# Side-chain swaps in a minibinder against a ParE-like toxin

The target was the ParE-like toxin of a type II ParDE toxin-antitoxin system from Prosthecobacter.

Target sequence: MKVAYHAEAQNDFNEIMATLEDISEQHADQFEKEFQQELSKAQKNPFHFHRLTNSSNKRRANIKRYHHHFIYEVDEIANEIRILIIKHDRRHPSYGLNRRWPEV

Starting binder sequence: MSEALRYVREGKELLKDFEKSPAPPSPEAVKLIEYVRDALGELIKGLSKKDSKPPRKVYRRFKFLFEVALTQMQRLERRRRQ

Modelled complex:
């Protein structure tokens, strides 16, 4: 499936990059690589990763080394995965869940 | 590097395509275009320096922003066709 990003995911990415870049350029590069690896898994098998709750249409993919995850929805009609949130595992569980994906 | 120059070219084309769109821009699209314009400016500044290499931080952020902006333009195109 193709990838679509929520506009607010830009700020999520910038915050994460700022934190990792303060540690080293190599950590920021490695995070970007591992993010793309997990993203590719979700593109190939969109229903592989667990739902947030049994009734949720949102799924969580873990970037384990860095203790981050991204949350996405599957739009089978548009043949795309929709990345809503990228956040640290310790961030409040409700962070970003009020984001709405604008209808086409 | 040649990849950075490609992003500059494609970023400029994205901005042109937005301006030529027959659909009126949404508030979200306006904000996104402002971000793209600003980030493209920073990327160009980095390429203009003596060393001709953008800072890695600027480059990482522009690559991701470009993908976000491309998403929004593709969604705008779909709305026009509906």
């Amino acid at each position: 499936m193709k990838v679509a990003y929520h506009a607010e995911a830009q700020n999520d990415f910038n915050e994460i990059m700022a934190t990792l870049e303060d540690i080293s350029e190599q950590h920021a590069d490695q995070f970007e690589k591992e993010f793309q690896q997990e993203l590719s898994k979700a593109q190939k098998n969109p229903f592989h990763f667990h739902r947030l709750t049994n009734s949720s249409n949102k799924r969580r993919a873990n970037i384990k080394r860095y203790h981050h995850h991204f949350i996405y929805e599957v739009d089978e009609i548009a043949n795309e995965i929709r990345i809503l949130i990228i956040k640290h595992d310790r961030r409040h569980p409700s962070y970003g869940l009020n984001r709405r994906w604008p209808e086409v | 590097m040649s990849e950075a120059l490609r992003y500059v070219r494609e970023g400029k084309e994205l901005l042109k395509d937005f301006e030529k769109s027959p659909a009126p821009p949404s508030p979200e699209a306006v904000k996104l275009i402002e971000y793209v314009r600003d980030a493209l400016g920073e990327l160009i500044k980095g390429l203009s320096k003596k060393d001709s290499k953008p800072p890695r931080k600027v480059y990482r952020r522009f690559k991701f922003l470009f993908e976000v902006a491309l998403t929004q333009m593709q969604r705008l195109e779909r709305r026009r066709r509906q």

All structures and binding outcomes here were predicted by a model, and none was measured experimentally.

## K57Y/R78K

The first candidate, K57Y/R78K, ranked far worse than the starting baseline. In the binder's third helix, Lys57 had rested against target Glu21, and Arg78 had formed a salt bridge with target Glu80. The candidate could not be placed reliably, and neither swap could be blamed alone.

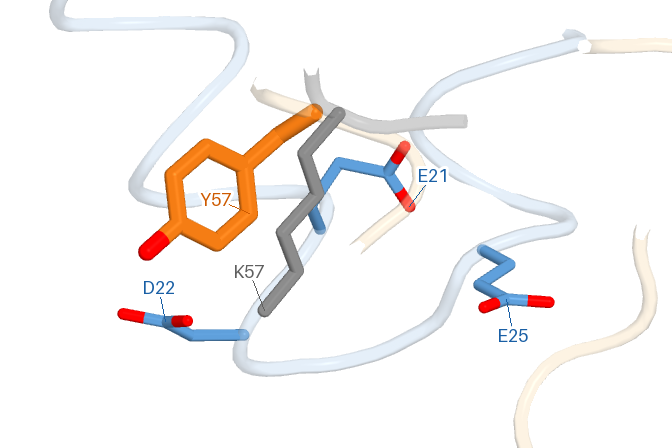
K57Y beside target Glu21, Asp22 and Glu25, with the old side chain gray, the new orange and target residues blue. These views use one predicted model apiece and draw its polar contacts as dashes; the discussion ignores those that don't recur across predictions.

## L65A

L65A was computed to be favorable and became the baseline. Binder Leu65 had pressed against target Gln10 and hydrogen-bonded to it through the backbone, whereas alanine only grazed it. Binder Tyr35 gained packing with Gln10 and a hydrogen bond to target Asn14, suggesting that the smaller residue let the second helix approach.

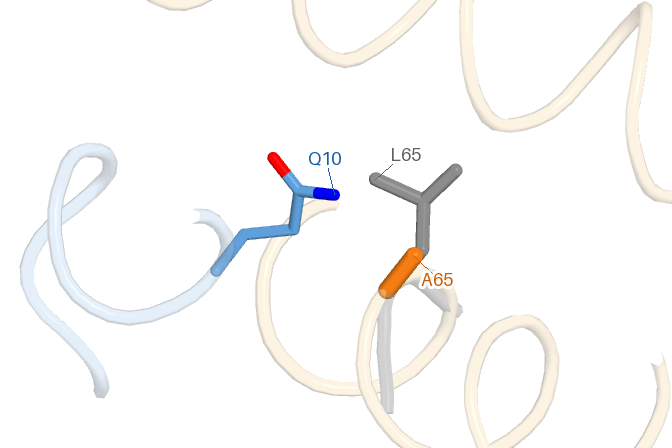
L65A beside target Gln10.

## K57S

K57S ranked about level with the baseline and was not kept. Lysine had lain against target Glu21 and Glu25. Serine merely brushed Glu21, and binder Tyr35 lost its hydrogen bond to target Asn14, so these contacts appeared dispensable here.

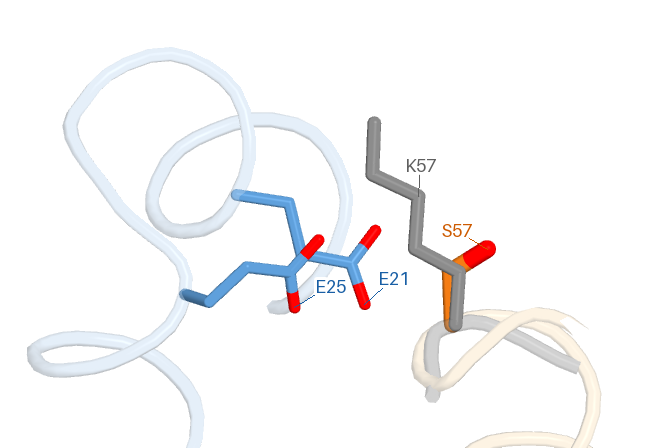
K57S near target Glu21 and Glu25.

## E67P

The E67P candidate was predicted to bind far worse. Binder Glu67 had leaned on target Tyr5, but with proline no dependable complex emerged. Proline lacks the backbone hydrogen that helices rely on and probably distorted the third helix.

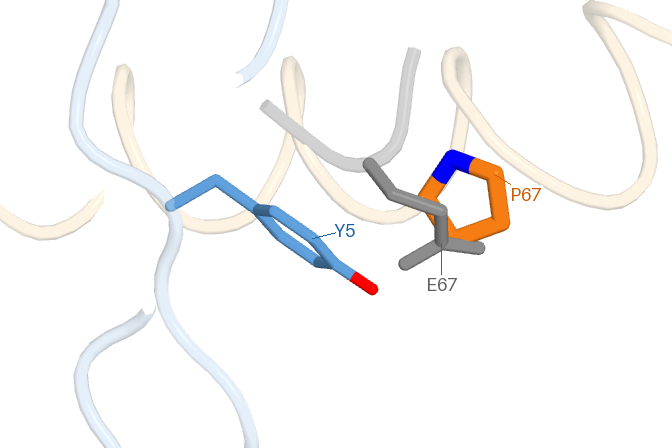
E67P beside target Tyr5.

## R56T

R56T left the ranking essentially unchanged, and the baseline stood. Arginine had touched target Glu25 and formed a salt bridge with target Asp29, while threonine scarcely reached Glu25. Binder Arg60 shifted its packing from target Ala28 to Phe13 and Met17, perhaps compensating.

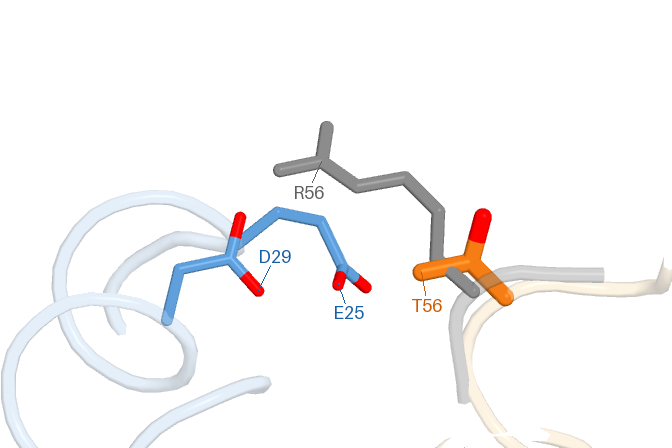
R56T near target Glu25 and Asp29.

## A23L

A23L ranked better and was carried forward alongside L65A. Neither residue at this binder loop position made lasting contact with the target. Elsewhere, binder Lys57 gained a salt bridge to target Glu25, and binder Arg60 settled against target Met17 and Glu21. No direct contact explained the gain.

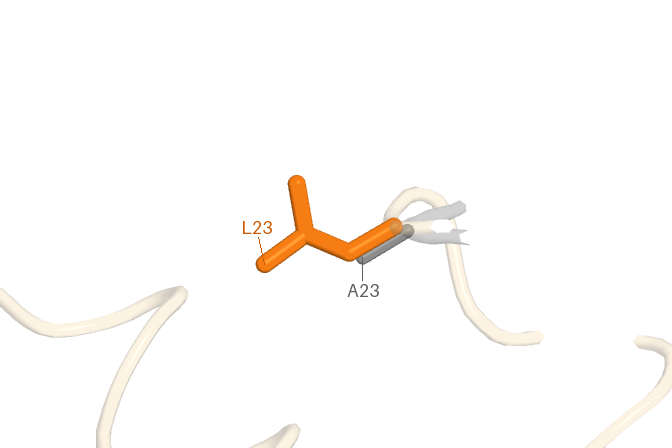
A23L, with no target residue close enough to draw.

## E28Y/K57R

Together, E28Y/K57R were computed to be unfavorable. In the second helix, tyrosine removed a like-charge pairing with target Glu8 and met target His6, Ala7 and Pro102. Binder Arg57 added a salt bridge to target Glu21. However, binder Arg60 lost its packing with target Met17 and Glu21, which may have outweighed these additions.

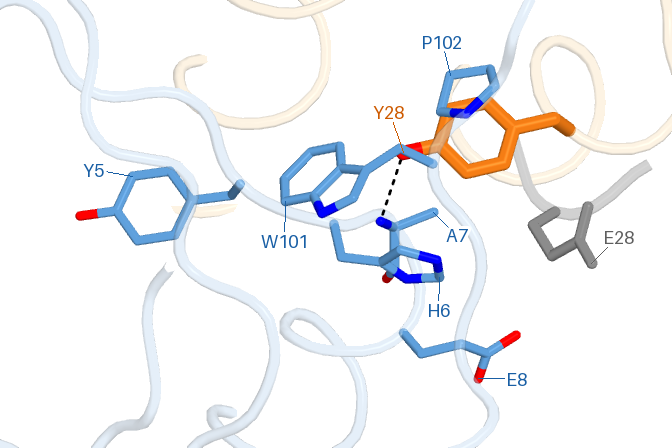
E28Y among target Tyr5, His6, Ala7, Glu8, Trp101 and Pro102.

## E67F/R79A

E67F/R79A was predicted to bind better, and both swaps joined the baseline. Like the glutamate before it, binder Phe67 lay against target Tyr5, where an aromatic ring plausibly fit better. Binder Ala79 gave up arginine's contact with target Glu103. Binder Arg75 also left both a salt bridge with target Glu80 and the like charge of target Arg82. Neither swap could be credited separately.

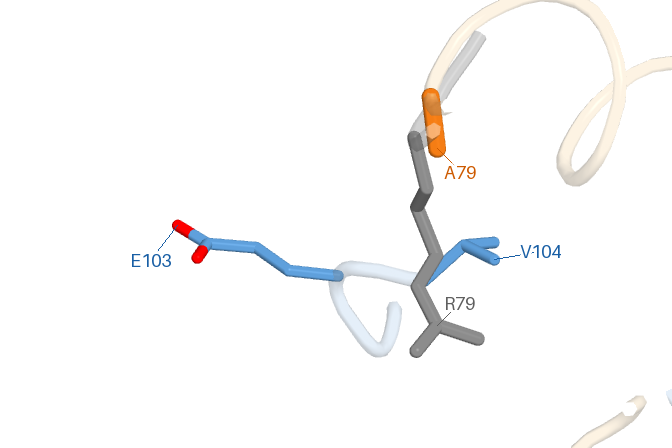
R79A near target Glu103 and Val104.

## R60K

R60K ranked far worse. Binder Arg60 had formed salt bridges with target Glu21, Glu25, Asp29 and Glu32, and the lysine candidate found no convincing placement. Positive charge alone seemed insufficient, perhaps because arginine's broad guanidinium group can engage several carboxylates more readily than lysine's amine.

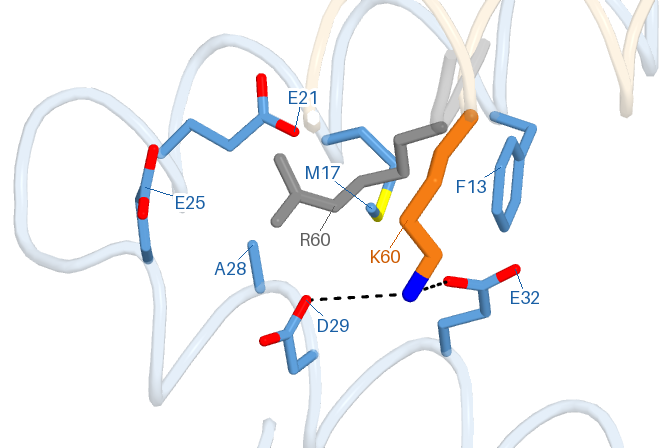
R60K facing target Glu21, Glu25, Asp29 and Glu32.

## Y35M/Q72Y

The Y35M/Q72Y pair was computed to be strongly unfavorable. Binder Met35 still touched target Gln10 but lacked the tyrosine's hydrogen bond to target Asn14. Binder Gln72 had hydrogen-bonded to the backbone of target Tyr5 and contacted target Ala7, whereas Tyr72 held no persistent contact. Either lost bond could have mattered.

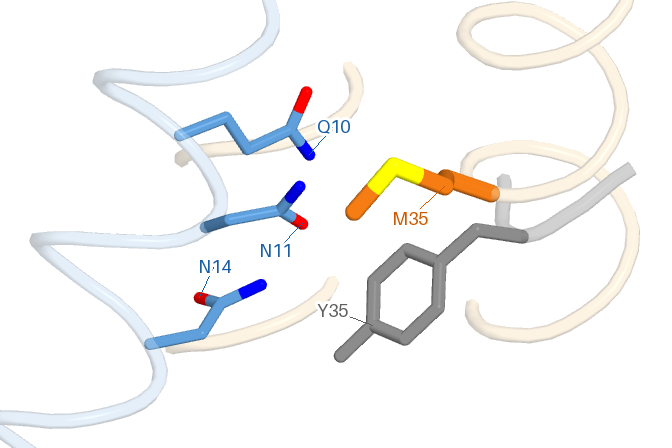
Y35M beside target Gln10, Asn11 and Asn14.

## A29V/Q72Y

With A29V/Q72Y, predicted binding was far worse. Binder position 29, previously clear of the target, now skimmed its Ala7 and Pro102. Binder Tyr72 traded glutamine's hydrogen bond for packing with target Pro102 and Val104. Binder Phe64 lost target Ala9, Phe35 and Ile86, suggesting that added bulk displaced the third helix.

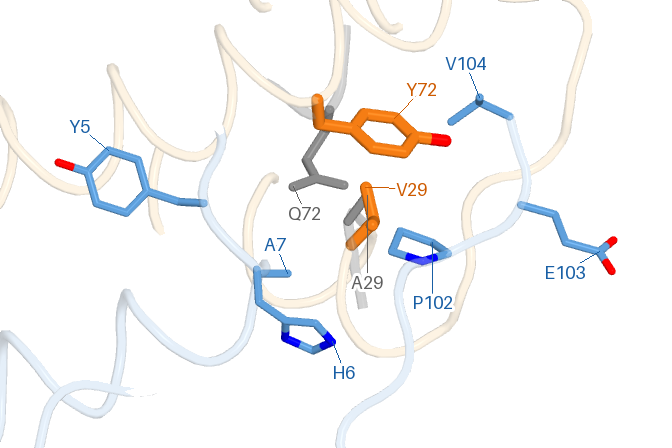
A29V/Q72Y near target Tyr5, Ala7, Pro102 and Val104.

## R60E

R60E was computed to be highly unfavorable. It put a negative charge where arginine had bridged the target's acidic patch, and no trustworthy complex resulted. Repulsion was plausible, although R60K suggested that losing arginine was damaging enough.

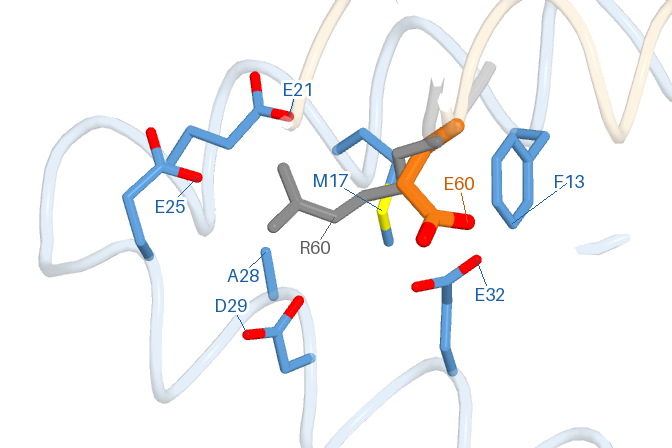
R60E laid onto the earlier design's pose, near target Glu21, Glu25, Asp29 and Glu32.

## E28V

E28V was computed to be roughly neutral and was set aside. Glutamate had only grazed target Ala7, and valine added equally faint contacts with target Glu103 and Val104, as suited a peripheral position. Binder Gln72 lost its bond to the target Tyr5 backbone, so that bond alone seemed not to be essential.

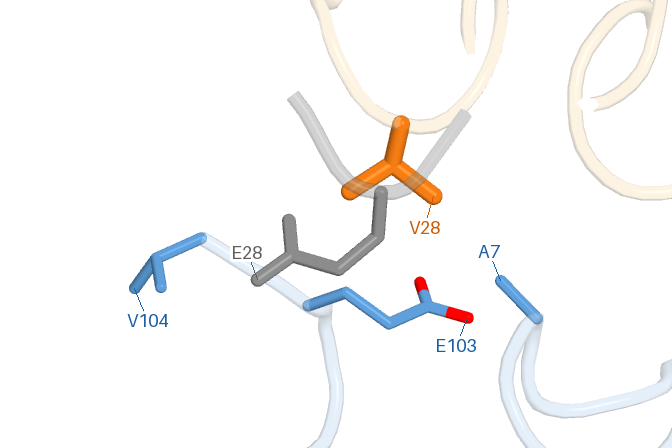
E28V near target Ala7, Glu103 and Val104.

## Y35M/R75M

Y35M/R75M ranked far worse than the baseline. Binder Met35 again lacked the bond to target Asn14. Binder Met75 kept arginine's contacts with target Trp101 and Pro102 but not Val104. Binder Arg60 and Phe64 also lost some packing, and the cost could not be divided between the swaps.

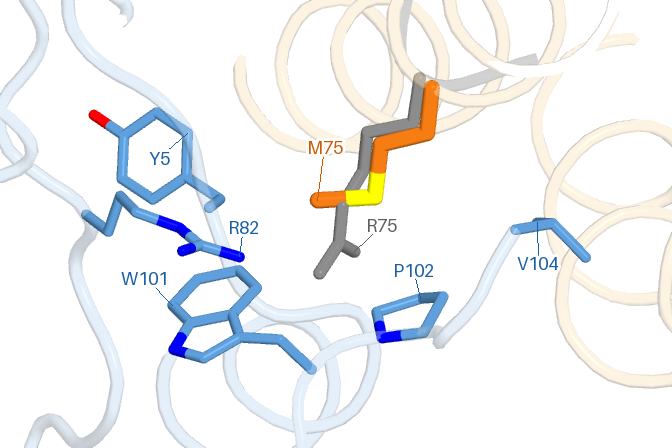
R75M among target Tyr5, Arg82, Trp101, Pro102 and Val104.

## A79M

The A79M candidate was predicted to bind much worse. Alanine had stayed clear of the target, while methionine reached its Val104. Binder Arg75 again sat near the like charge of target Arg82, as it had with arginine at 79, and binder Phe64 lost target Ala9. A long side chain here may have disturbed the neighboring fit.

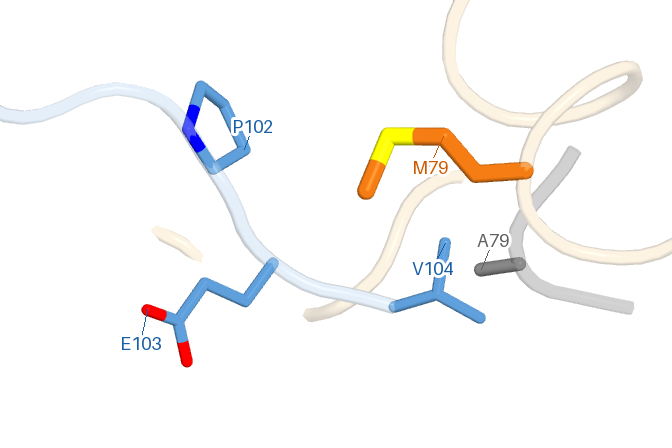
A79M beside target Pro102, Glu103 and Val104.

## I44E/Q72Y

I44E/Q72Y ranked much worse. Binder position 44 stayed off the interface, though a new charge could have affected the fold. Binder Tyr72 met target Pro102 in place of Tyr5 and Ala7, while binder Phe64 lost target Ala9 and Ile86. Phe64 lost packing in every Q72Y candidate, but that swap was never tested alone.

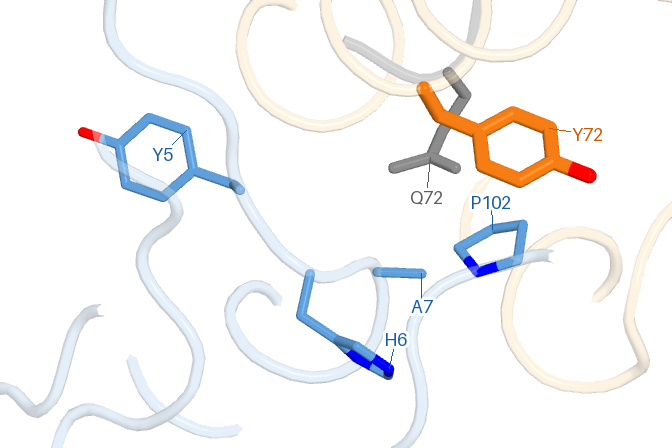
Q72Y near target Tyr5, His6, Ala7 and Pro102.

## S48A

S48A made no appreciable difference to predicted binding and was not adopted. Neither serine nor alanine engaged the target from this second-helix site. A salt bridge gained between binder Arg56 and target Asp29 brought no evident benefit.

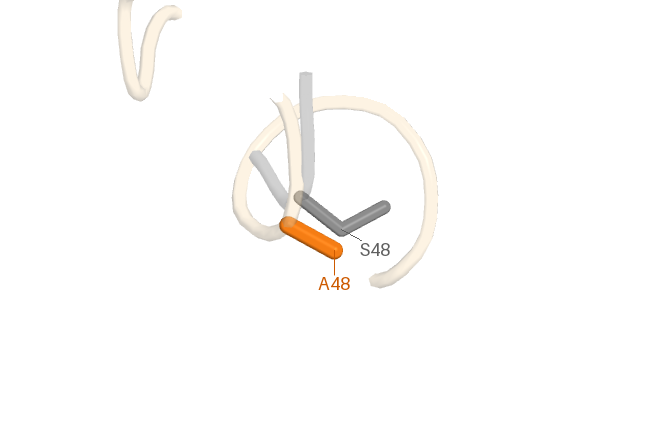
S48A, with no target residue near enough to show.

## R75A

R75A was computed to be strongly unfavorable. Arginine had stretched along target Trp101, Pro102 and Val104, whereas alanine made only glancing contact with target Ala4, Glu80 and Trp101. Binder Phe64 also lost target Phe35 and Ile86, suggesting that the long side chain had helped seat the whole helix.

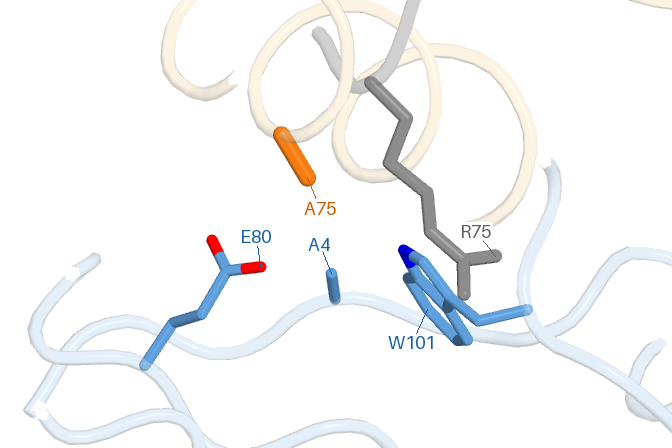
R75A near target Ala4, Glu80 and Trp101, with the old binder laid onto the new pose.

## The final design

The best design carried A23L/L65A/E67F/R79A. It ranked far better than the start, and its interface was predicted with confidence.

Final binder sequence: MSEALRYVREGKELLKDFEKSPLPPSPEAVKLIEYVRDALGELIKGLSKKDSKPPRKVYRRFKFAFFVALTQMQRLERARRQ

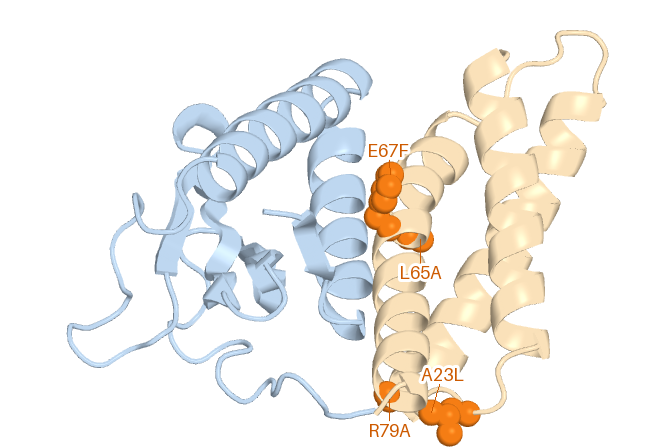
The final complex, with the target pale blue, the binder pale orange and the changed side chains as orange spheres.

## What this target wants from a binder

The predictions favored a third helix anchored by Arg60 in the target's acidic patch of Glu21, Glu25, Asp29 and Glu32, and by the long Arg75 along target Trp101, Pro102 and Val104. Between them, binder Phe64, never swapped, sat among target Tyr5, Ala9, Phe13, Phe35 and Ile86. Its packing thinned in many poorly ranked candidates.

Small alanines were preferred at binder positions 65 and 79, and leucine at loop position 23 for unclear reasons. Support for the binder's aromatic Phe67 and hydrogen-bonding Tyr35 and Gln72 came only from paired swaps. Binder positions 28, 48, 56 and 57 each tolerated a smaller residue.

In the binder, the predictions disfavored lysine or glutamate at 60, proline at 67, alanine at 75, methionine at 79 and, less certainly, methionine at 35 and tyrosine at 72. New peripheral contacts did not pay when Arg60 or Phe64 lost packing in exchange.